Substitutions in a nanobody against Stage V sporulation protein S

The starting design is a 124-residue nanobody modelled against bacterial Stage V sporulation protein S. Its CDR3 loop runs alongside a strand near the target's N terminus, while CDR1 and CDR2 rest on a neighbouring helix. Every structure and effect described here comes from computation, not measurement.

Target sequence: MDLIKVSATSRTSAVAGAIAGIFRERQSVNVQAIGASAVNQAVKALALARNYLAEDGYDVVGIPEFVDVEIDGNIRTAIRITVVQR

Starting nanobody: QVQLQESGGGLVQAGGSLRLSCATSTHLSNLFAVAWFRQAPGKEREFVAVLFWSAGITDYANSVKNRFTISRDNAKNTVYLQMNSLKPEDTAVYYCAAIRKGGYYDFDESNYNWGQGTQVTVSS

Predicted complex (target, then binder):
């Protein structure tokens, strides 16, 4: 499954376009963010992507989970949002 | 490795129009997205517009919205930026950038495939 890593500086429009483009092709995508600012960007991007995908007849939802990831030898807790159709 | 070449820059009077081209060394279907950025002297590079491979998805910086249009020609492996109602503040080097299709996307601009840029100068 494709993975989009979101940072605090990621543009919501870019992340939203990526979500929509991948979803149109594969009907699923993961969006991952570490920290409050990045999670905020990820959620905003999903909200925008829902508008794009609704125009195509898709009704998508995001399912958030905690996941541990290793960054530079340290374990960080990320939010991973799985985007699927209802 | 994707090679990008911008063209179409030049000198234009305020209120005028200019069309930039970004020729790619690969079929556009191999790209996830193509974007335009610009950098004015002494300023940081800023986002202008993006086109995603699903063709119907575009987005623009607020400063250029409704004046600039990004588009593609798959037969020519070329992405365009139509710039209308140009203002002196649009003066910059314009760069195209591409993201190849893959399984992982982090939007780190240092990882994009960058063109060499084309100068746009808008005189008052």
């Amino acid at each position: 499954m494709d993975l989009i890593k979101v940072s605090a500086t990621s543009r919501t429009s870019a992340v939203a376009g990526a979500i929509a483009g991948i979803f149109r092709e594969r009907q699923s995508v993961n969006v991952q963010a570490i920290g409050a600012s990045a999670v905020n960007q990820a959620v905003k991007a999903l909200a925008l992507a829902r508008n794009y995908l609704a125009e195509d007849g898709y009704d998508v939802v995001g399912i958030p989970e905690f996941v541990d990831v290793e960054i530079d030898g340290n374990i960080r807790t990320a939010i991973r949002i799985t985007v699927v159709q209802r | 490795q994707v090679q990008l070449q911008e063209s179409g820059g030049g000198l234009v009077q305020a209120g005028g129009s200019l069309r930039l081209s970004c020729a790619t060394s690969t079929h556009l279907s191999n790209l996830f997205a193509v974007a335009w950025f610009r950098q004015a002297p002494g300023k940081e590079r800023e986002f202008v517009a993006v086109l995603f491979w699903s063709a119907g998805i575009t987005d623009y910086a607020n400063s250029v919205k409704n004046r600039f249009t990004i588009s593609r020609d798959n037969a020519k492996n070329t992405v365009y930026l139509q710039m209308n109602s140009l203002k002196p503040e649009d003066t910059a080097v314009y760069y195209c950038a591409a993201i190849r299709k893959g399984g992982y996307y982090d939007f780190d601009e240092s990882n994009y495939n960058w063109g060499q840029g084309t100068q746009v100068t808008v005189s008052s």

Numbering is sequential along each chain and follows no antibody scheme. In CDR3, G103 and Y105 form backbone hydrogen bonds with the target strand, and F107 lies between strand and helix. Binder F32, F52 and W53 cover the helix from A14 to E25, with binder D59 meeting target S13 at one end. Each mutant is made from the best design so far, called the parent sequence, and compared with it.

Y105L replaces a CDR3 tyrosine that lies against target I4 and I22 and pairs its backbone with target L3 and K5. As a result of the substitution, a great deal of predicted affinity is lost. The mutant cannot be placed reliably on the target, so its contacts are unknown. Leucine may lack the reach and flat surface needed to span strand and helix.

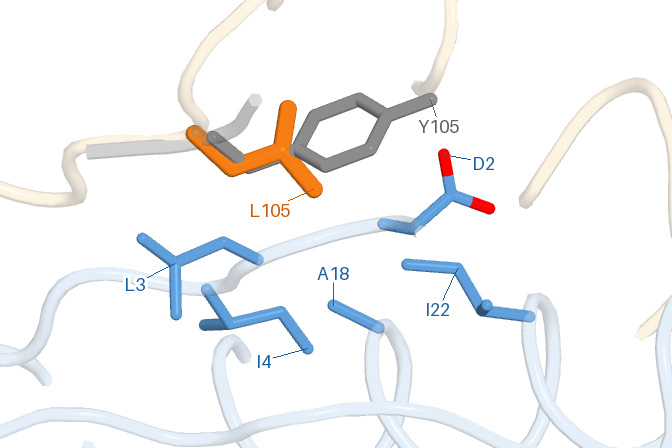
Y105L near target D2, L3, I4, A18 and I22, with the old side chain in gray, the new one in orange and target residues in blue. In every panel, a dashed line is a polar contact in that particular model; the text follows the consensus of the predictions, so the two can differ.

D59S shortens a CDR2 aspartate that touches and hydrogen bonds to target S13. The model suggests that this leaves affinity lower than before. Serine only grazes target S13 and Y52, and although binder D106 gains a salt bridge to target K5, that apparently does not make up for the lost hydrogen bond.

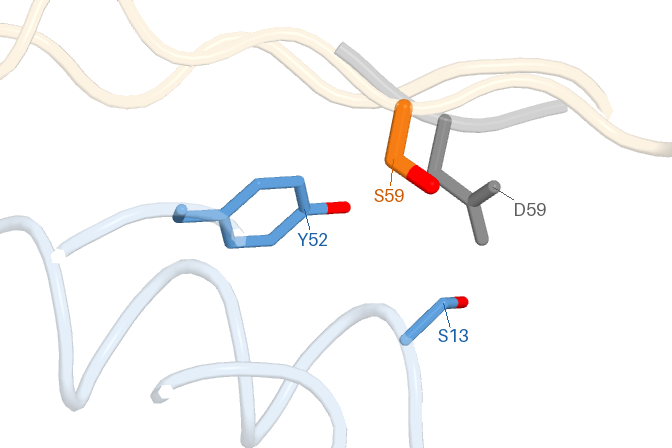
D59S beside target S13 and Y52.

Y105H puts a smaller, more polar ring in place of the tyrosine that meets target I4 and I22. The predicted affinity of this mutant, set against the parent sequence, comes out behind. Again there is no dependable bound arrangement to inspect. The loss is milder than with leucine, which hints that an aromatic ring supplies part of what this position needs.

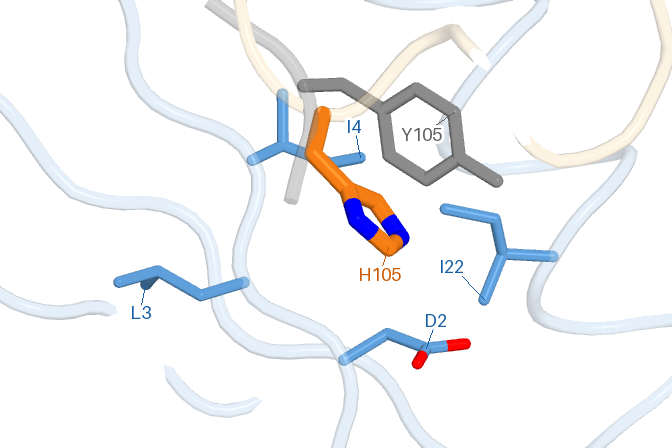
Y105H with target D2, L3, I4 and I22.

Consider A33L, at a CDR1 position with no consistent target contact: it tends to improve predicted binding, and the mutant becomes the parent sequence. Leucine makes no consistent contact either. Elsewhere, binder D106 gains a salt bridge to target K5, and binder F107 loses contact with target I4. The effect is probably indirect, perhaps through packing within the nanobody, but the contacts do not establish a cause.

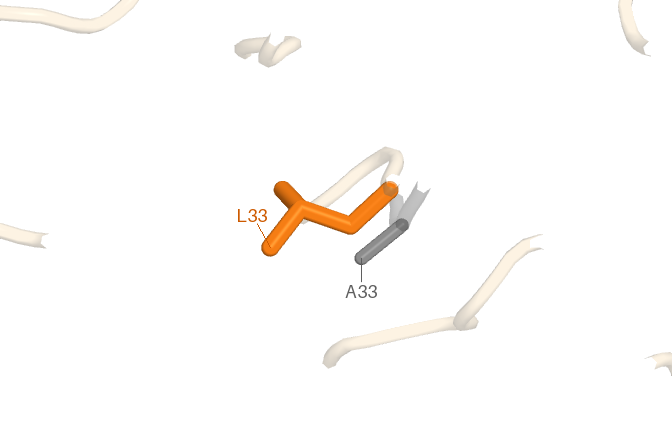
A33L, with no target residue close enough to be drawn.

G103Q adds a side chain to the CDR3 glycine whose backbone bonds to that of target L3. With it, modelled binding comes out weaker than for the parent sequence. The backbone bond survives, but neighbouring Y104 loses contact with target K5. Glycine may allow a loop shape that glutamine adopts less easily.

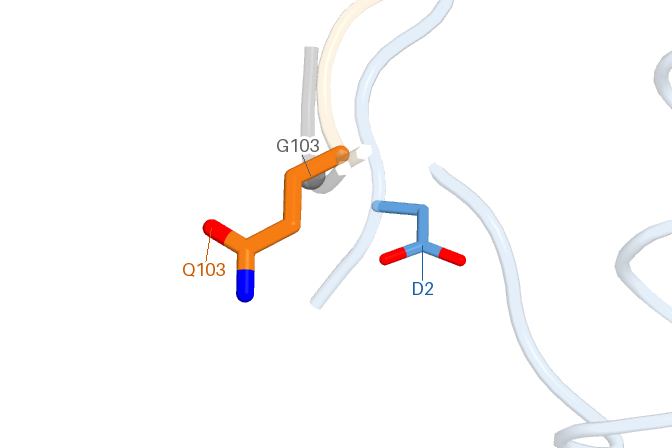
G103Q next to target D2.

F32A removes a CDR1 ring that rests on A18 and I22 of the target helix. Judged against the parent sequence, the mutant's predicted hold is neither firmer nor looser, and it is not kept. Alanine has no lasting contact with the target, while binder W53 picks up target G21 and I22, possibly compensating for the missing ring.

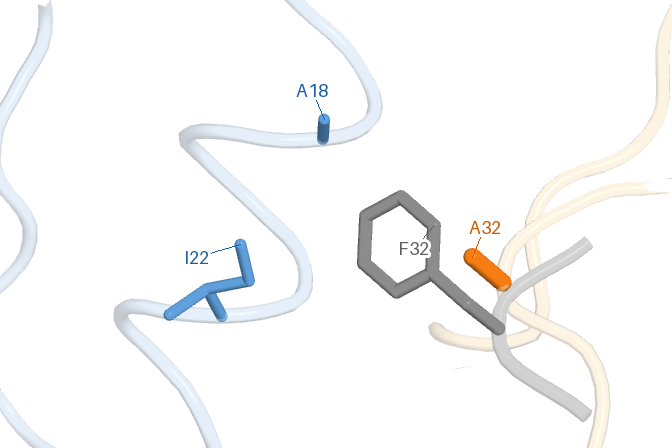
F32A facing target A18 and I22.

I57G strips away a CDR2 side chain that, in the current parent, touches target G17 and R24. Affinity is predicted to fall as a result. Glycine keeps no regular contact with the target, so the likely cost is lost packing on the helix, perhaps along with a more flexible loop.

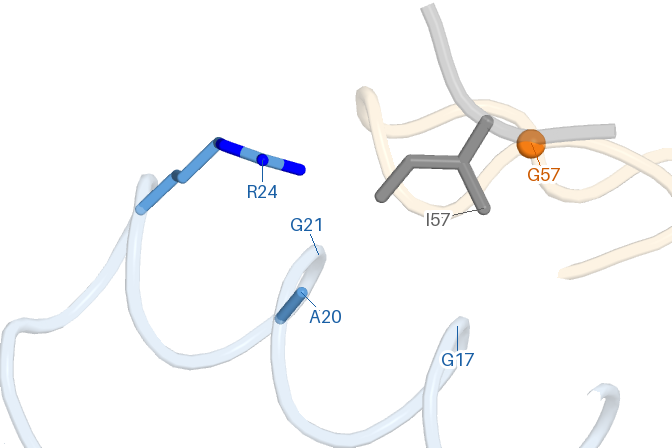
I57G with target G17, A20, G21 and R24.

D106Y exchanges the CDR3 aspartate that lies against target K5 and forms a salt bridge with it. The model puts affinity lower than before. Tyrosine still touches the lysine but cannot pair with its charge, which suggests that an acid serves better here than a large neutral ring.

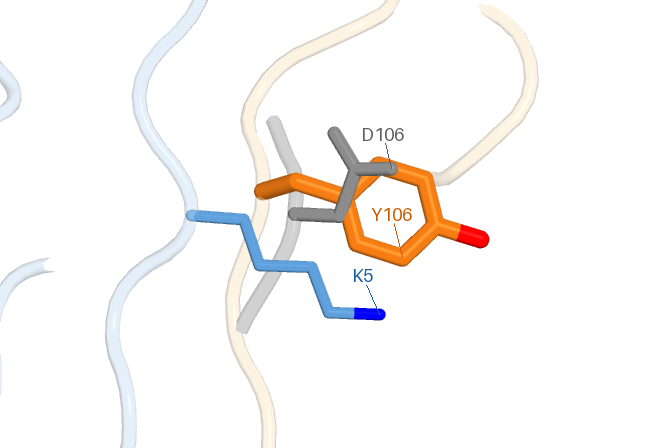
D106Y beside target K5.

Y104N replaces the CDR3 ring lying across target L3 and K5 with a short amide. Set against the parent sequence, its computed affinity comes out behind. Asparagine only brushes L3, and binder D106 loses both its packing and its salt bridge with K5. A small polar residue seems to cover this face of the strand poorly.

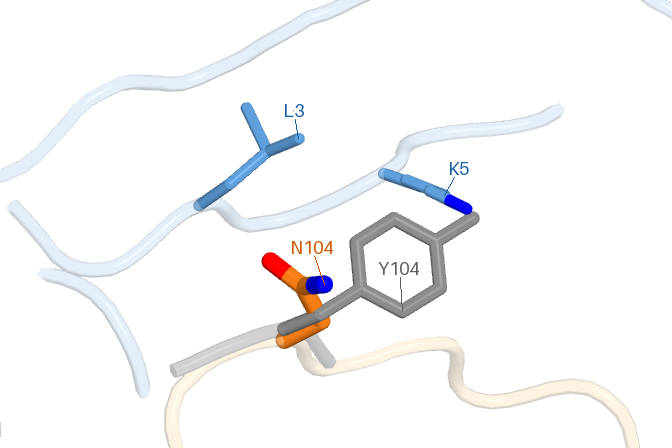
Y104N with target L3 and K5.

Now consider F32I, which trades the ring on target A18 and I22 for a branched aliphatic side chain. It tends to improve binding in the model and is carried forward with A33L. Isoleucine makes only light contact with I22, while binder F107 regains target I4. Since alanine is neutral here, the ring appears dispensable, and a medium-sized hydrophobic residue may let the surrounding interface settle better.

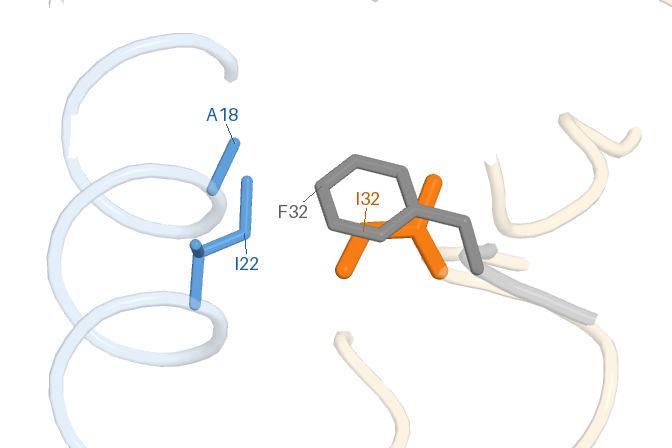
F32I facing target A18 and I22.

Y104N is next made in the parent sequence carrying I32, where the tyrosine still covers target L3 and K5. Predicted binding comes out weaker than for that parent too. Asparagine again scarcely reaches L3, and the salt bridge from binder D106 to target K5 disappears. The penalty thus appears with either residue at binder position 32.

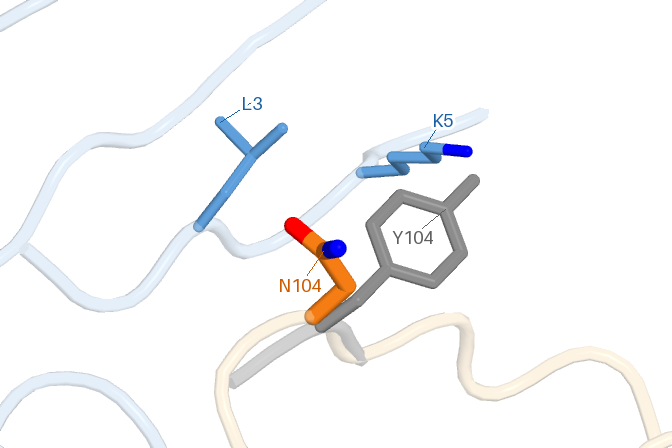
Y104N in the I32 background, with target L3 and K5.

F52Y adds a hydroxyl to the CDR2 ring that sits on target A14 and G17. Judged against the parent sequence, the mutant's modelled hold is looser. The tyrosine keeps those contacts, adds target S13, and hydrogen bonds to the backbone of S13 and A14. Those bonds may not repay the cost of burying a polar group and more bulk so close to the helix.

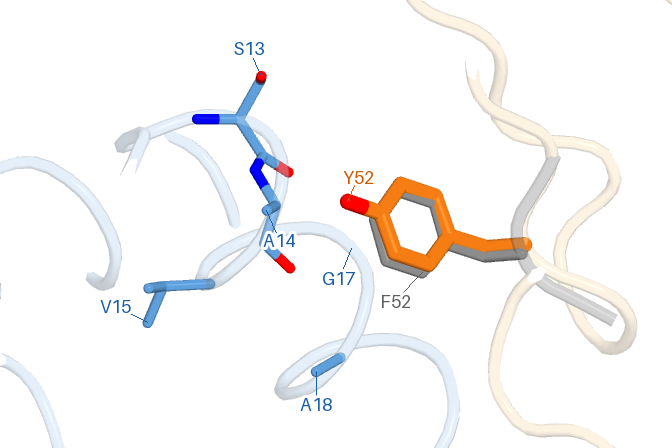
Binder F52Y among target S13, A14, V15, G17 and A18.

Y104V places a small branched residue where tyrosine meets target L3 and K5. Predicted affinity is neither gained nor lost, and the parent keeps its tyrosine. Valine retains both contacts, and binder I32 settles against target I22. The D106 salt bridge is lost here too, so the asparagine penalty more likely reflects poor nonpolar coverage of the strand than loss of that bridge alone.

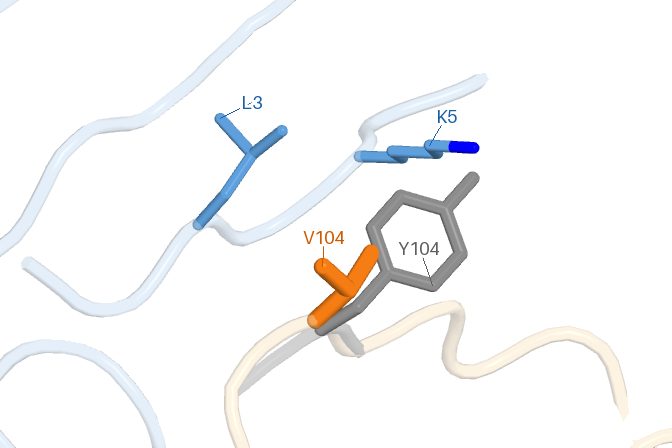
Y104V with target L3 and K5.

A55H enlarges a CDR2 alanine that touches target R24 and hydrogen bonds to it through the binder's backbone. The model suggests that affinity ends up lower than before. Histidine stays against R24 and forms hydrogen bonds with it and with target D56. These contacts do not explain the decline.

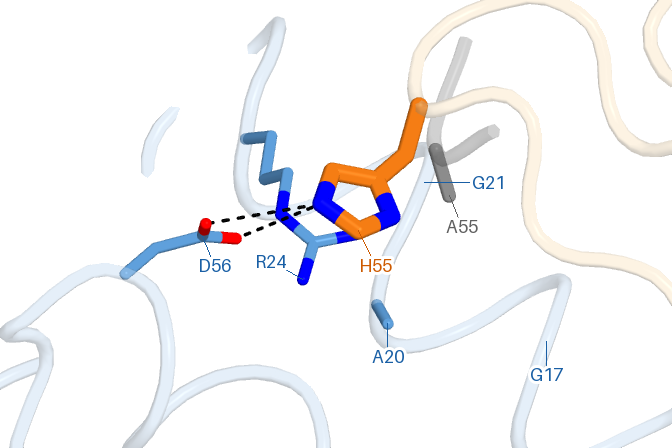
A55H near target G17, A20, G21, R24 and D56.

F52V swaps the CDR2 ring on target A14 and G17 for a compact hydrophobic side chain. The predicted affinity of this mutant comes out far ahead, and it becomes the parent sequence. Valine touches only G17, but binder I32 now lies against target A18 and I22, and the backbone of binder S54 bonds to target R24. Because glycine leaves the helix backbone exposed, a small nonpolar partner may let both loops draw closer.

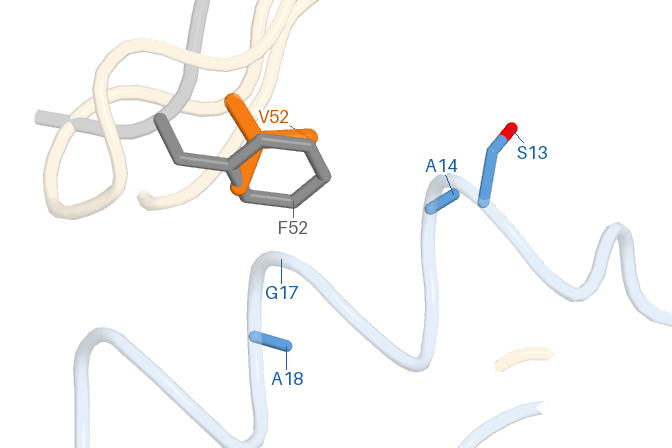
Binder F52V with target S13, A14, G17 and A18.

Take V52K, which puts a long, charged side chain in place of the valine over target G17. It is expected to worsen binding greatly. Lysine touches target S13 and bonds to its backbone. Binder I32 loses target A18 and I22, and contact with target G21 passes from binder S54 to W53. As with tyrosine, a large polar residue seems to cost more here than its hydrogen bonding returns.

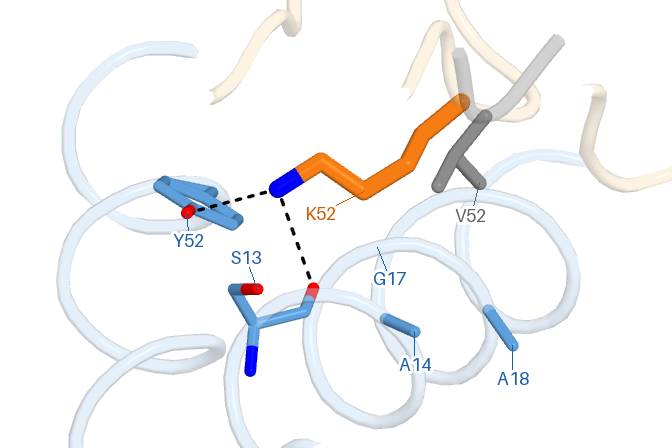
Binder V52K with target S13, A14, G17, A18 and the target's own Y52.

Y105G removes the ring that now contacts target D2, I4 and I22, at a position still paired with the backbone of target L3 and K5. Computed binding comes out far weaker than for the parent sequence, and no trustworthy placement emerges. Glycine could in principle make the same backbone bonds, so the tyrosine side chain probably helps hold the pairing in place.

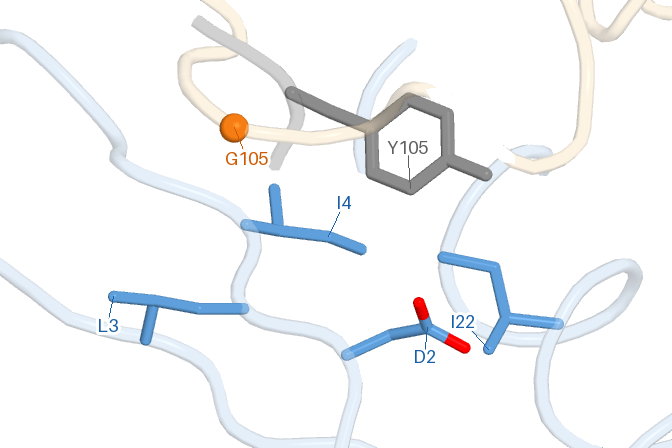
Y105G with target D2, L3, I4 and I22.

F107R introduces a charge at the CDR3 ring that nestles among target I4, A14, V15 and A18, where the binder's backbone also bonds to target K5 and S10. Judged against the parent sequence, the predicted hold is much looser. The mutant's position on the target is too uncertain to assign contacts, but arginine is presumably a poor match for this nonpolar hollow.

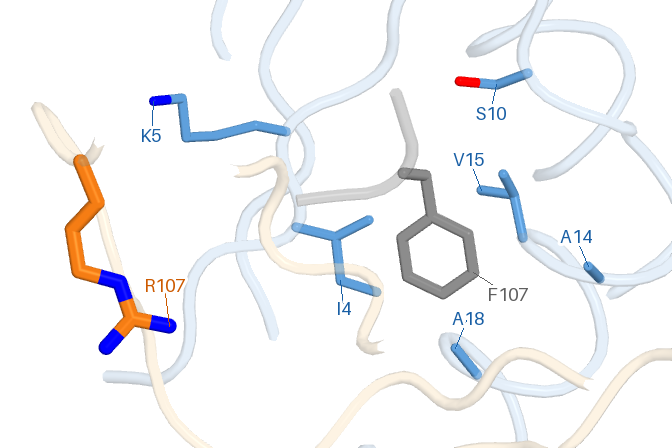
F107R laid onto the parent's pose, with target I4, K5, S10, A14, V15 and A18.

D108S removes the charge from a CDR3 residue resting against S7 in a target loop. As a result, much predicted affinity is lost. Serine only skims target K5, S7 and S10, and binder S54 loses its backbone bond to target R24. The aspartate may steady CDR3 or complement nearby positive charge, though its modest contact does not account for so large an effect.

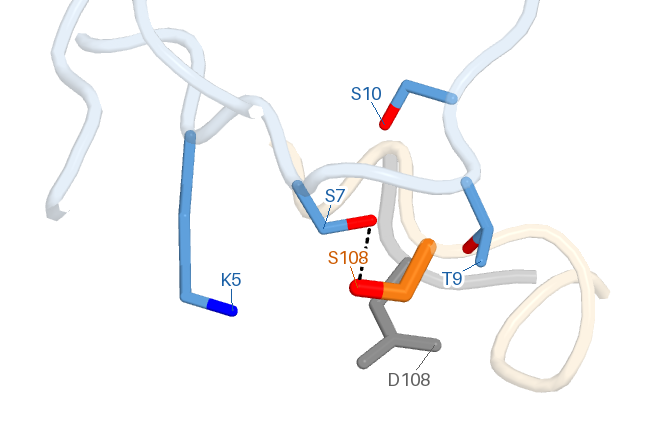
D108S near target K5, S7, T9 and S10.

The best design overall is F32I+A33L+F52V. It is predicted to bind far better than the starting nanobody, and its interface is modelled with confidence.

Final sequence: QVQLQESGGGLVQAGGSLRLSCATSTHLSNLILVAWFRQAPGKEREFVAVLVWSAGITDYANSVKNRFTISRDNAKNTVYLQMNSLKPEDTAVYYCAAIRKGGYYDFDESNYNWGQGTQVTVSS

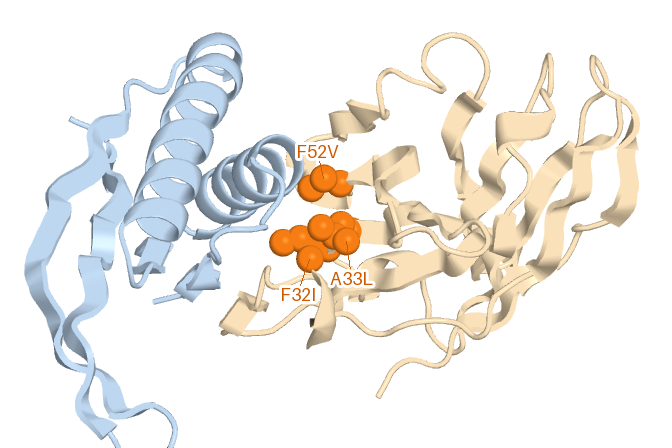
The final complex, with the target in pale blue, the binder in pale orange and the side chains of F32I+A33L+F52V as orange spheres.

The predictions favor a binder that pairs its CDR3 backbone with target L3 and K5 and fills the space between strand and helix with the aromatic rings of Y105 and F107. Around these, they favor glycine at binder position 103, a residue with nonpolar surface such as tyrosine or valine at 104, and aspartates at 106 and 108. Binder D59 is also worth keeping: in the final model it bonds to target S13 and forms a salt bridge with target R11. Binder K101 pairs with target E25 and framework F47 touches target R11, but neither is tested by substitution.

Against the helix, the predictions favor aliphatic residues of modest size: valine at binder position 52 over target G17, isoleucine at 32 against target A18 and I22, and isoleucine at 57, which ends up against target Y52. Leucine at 33 appears to help indirectly. They argue against large polar residues at binder positions 52 and 55, a short polar residue at 104, a smaller side chain at 105 and a positive charge at 107. Added hydrogen bonds along this helix bring no predicted gain in the mutants that make them through a new side chain, and a close nonpolar fit looks the more promising route.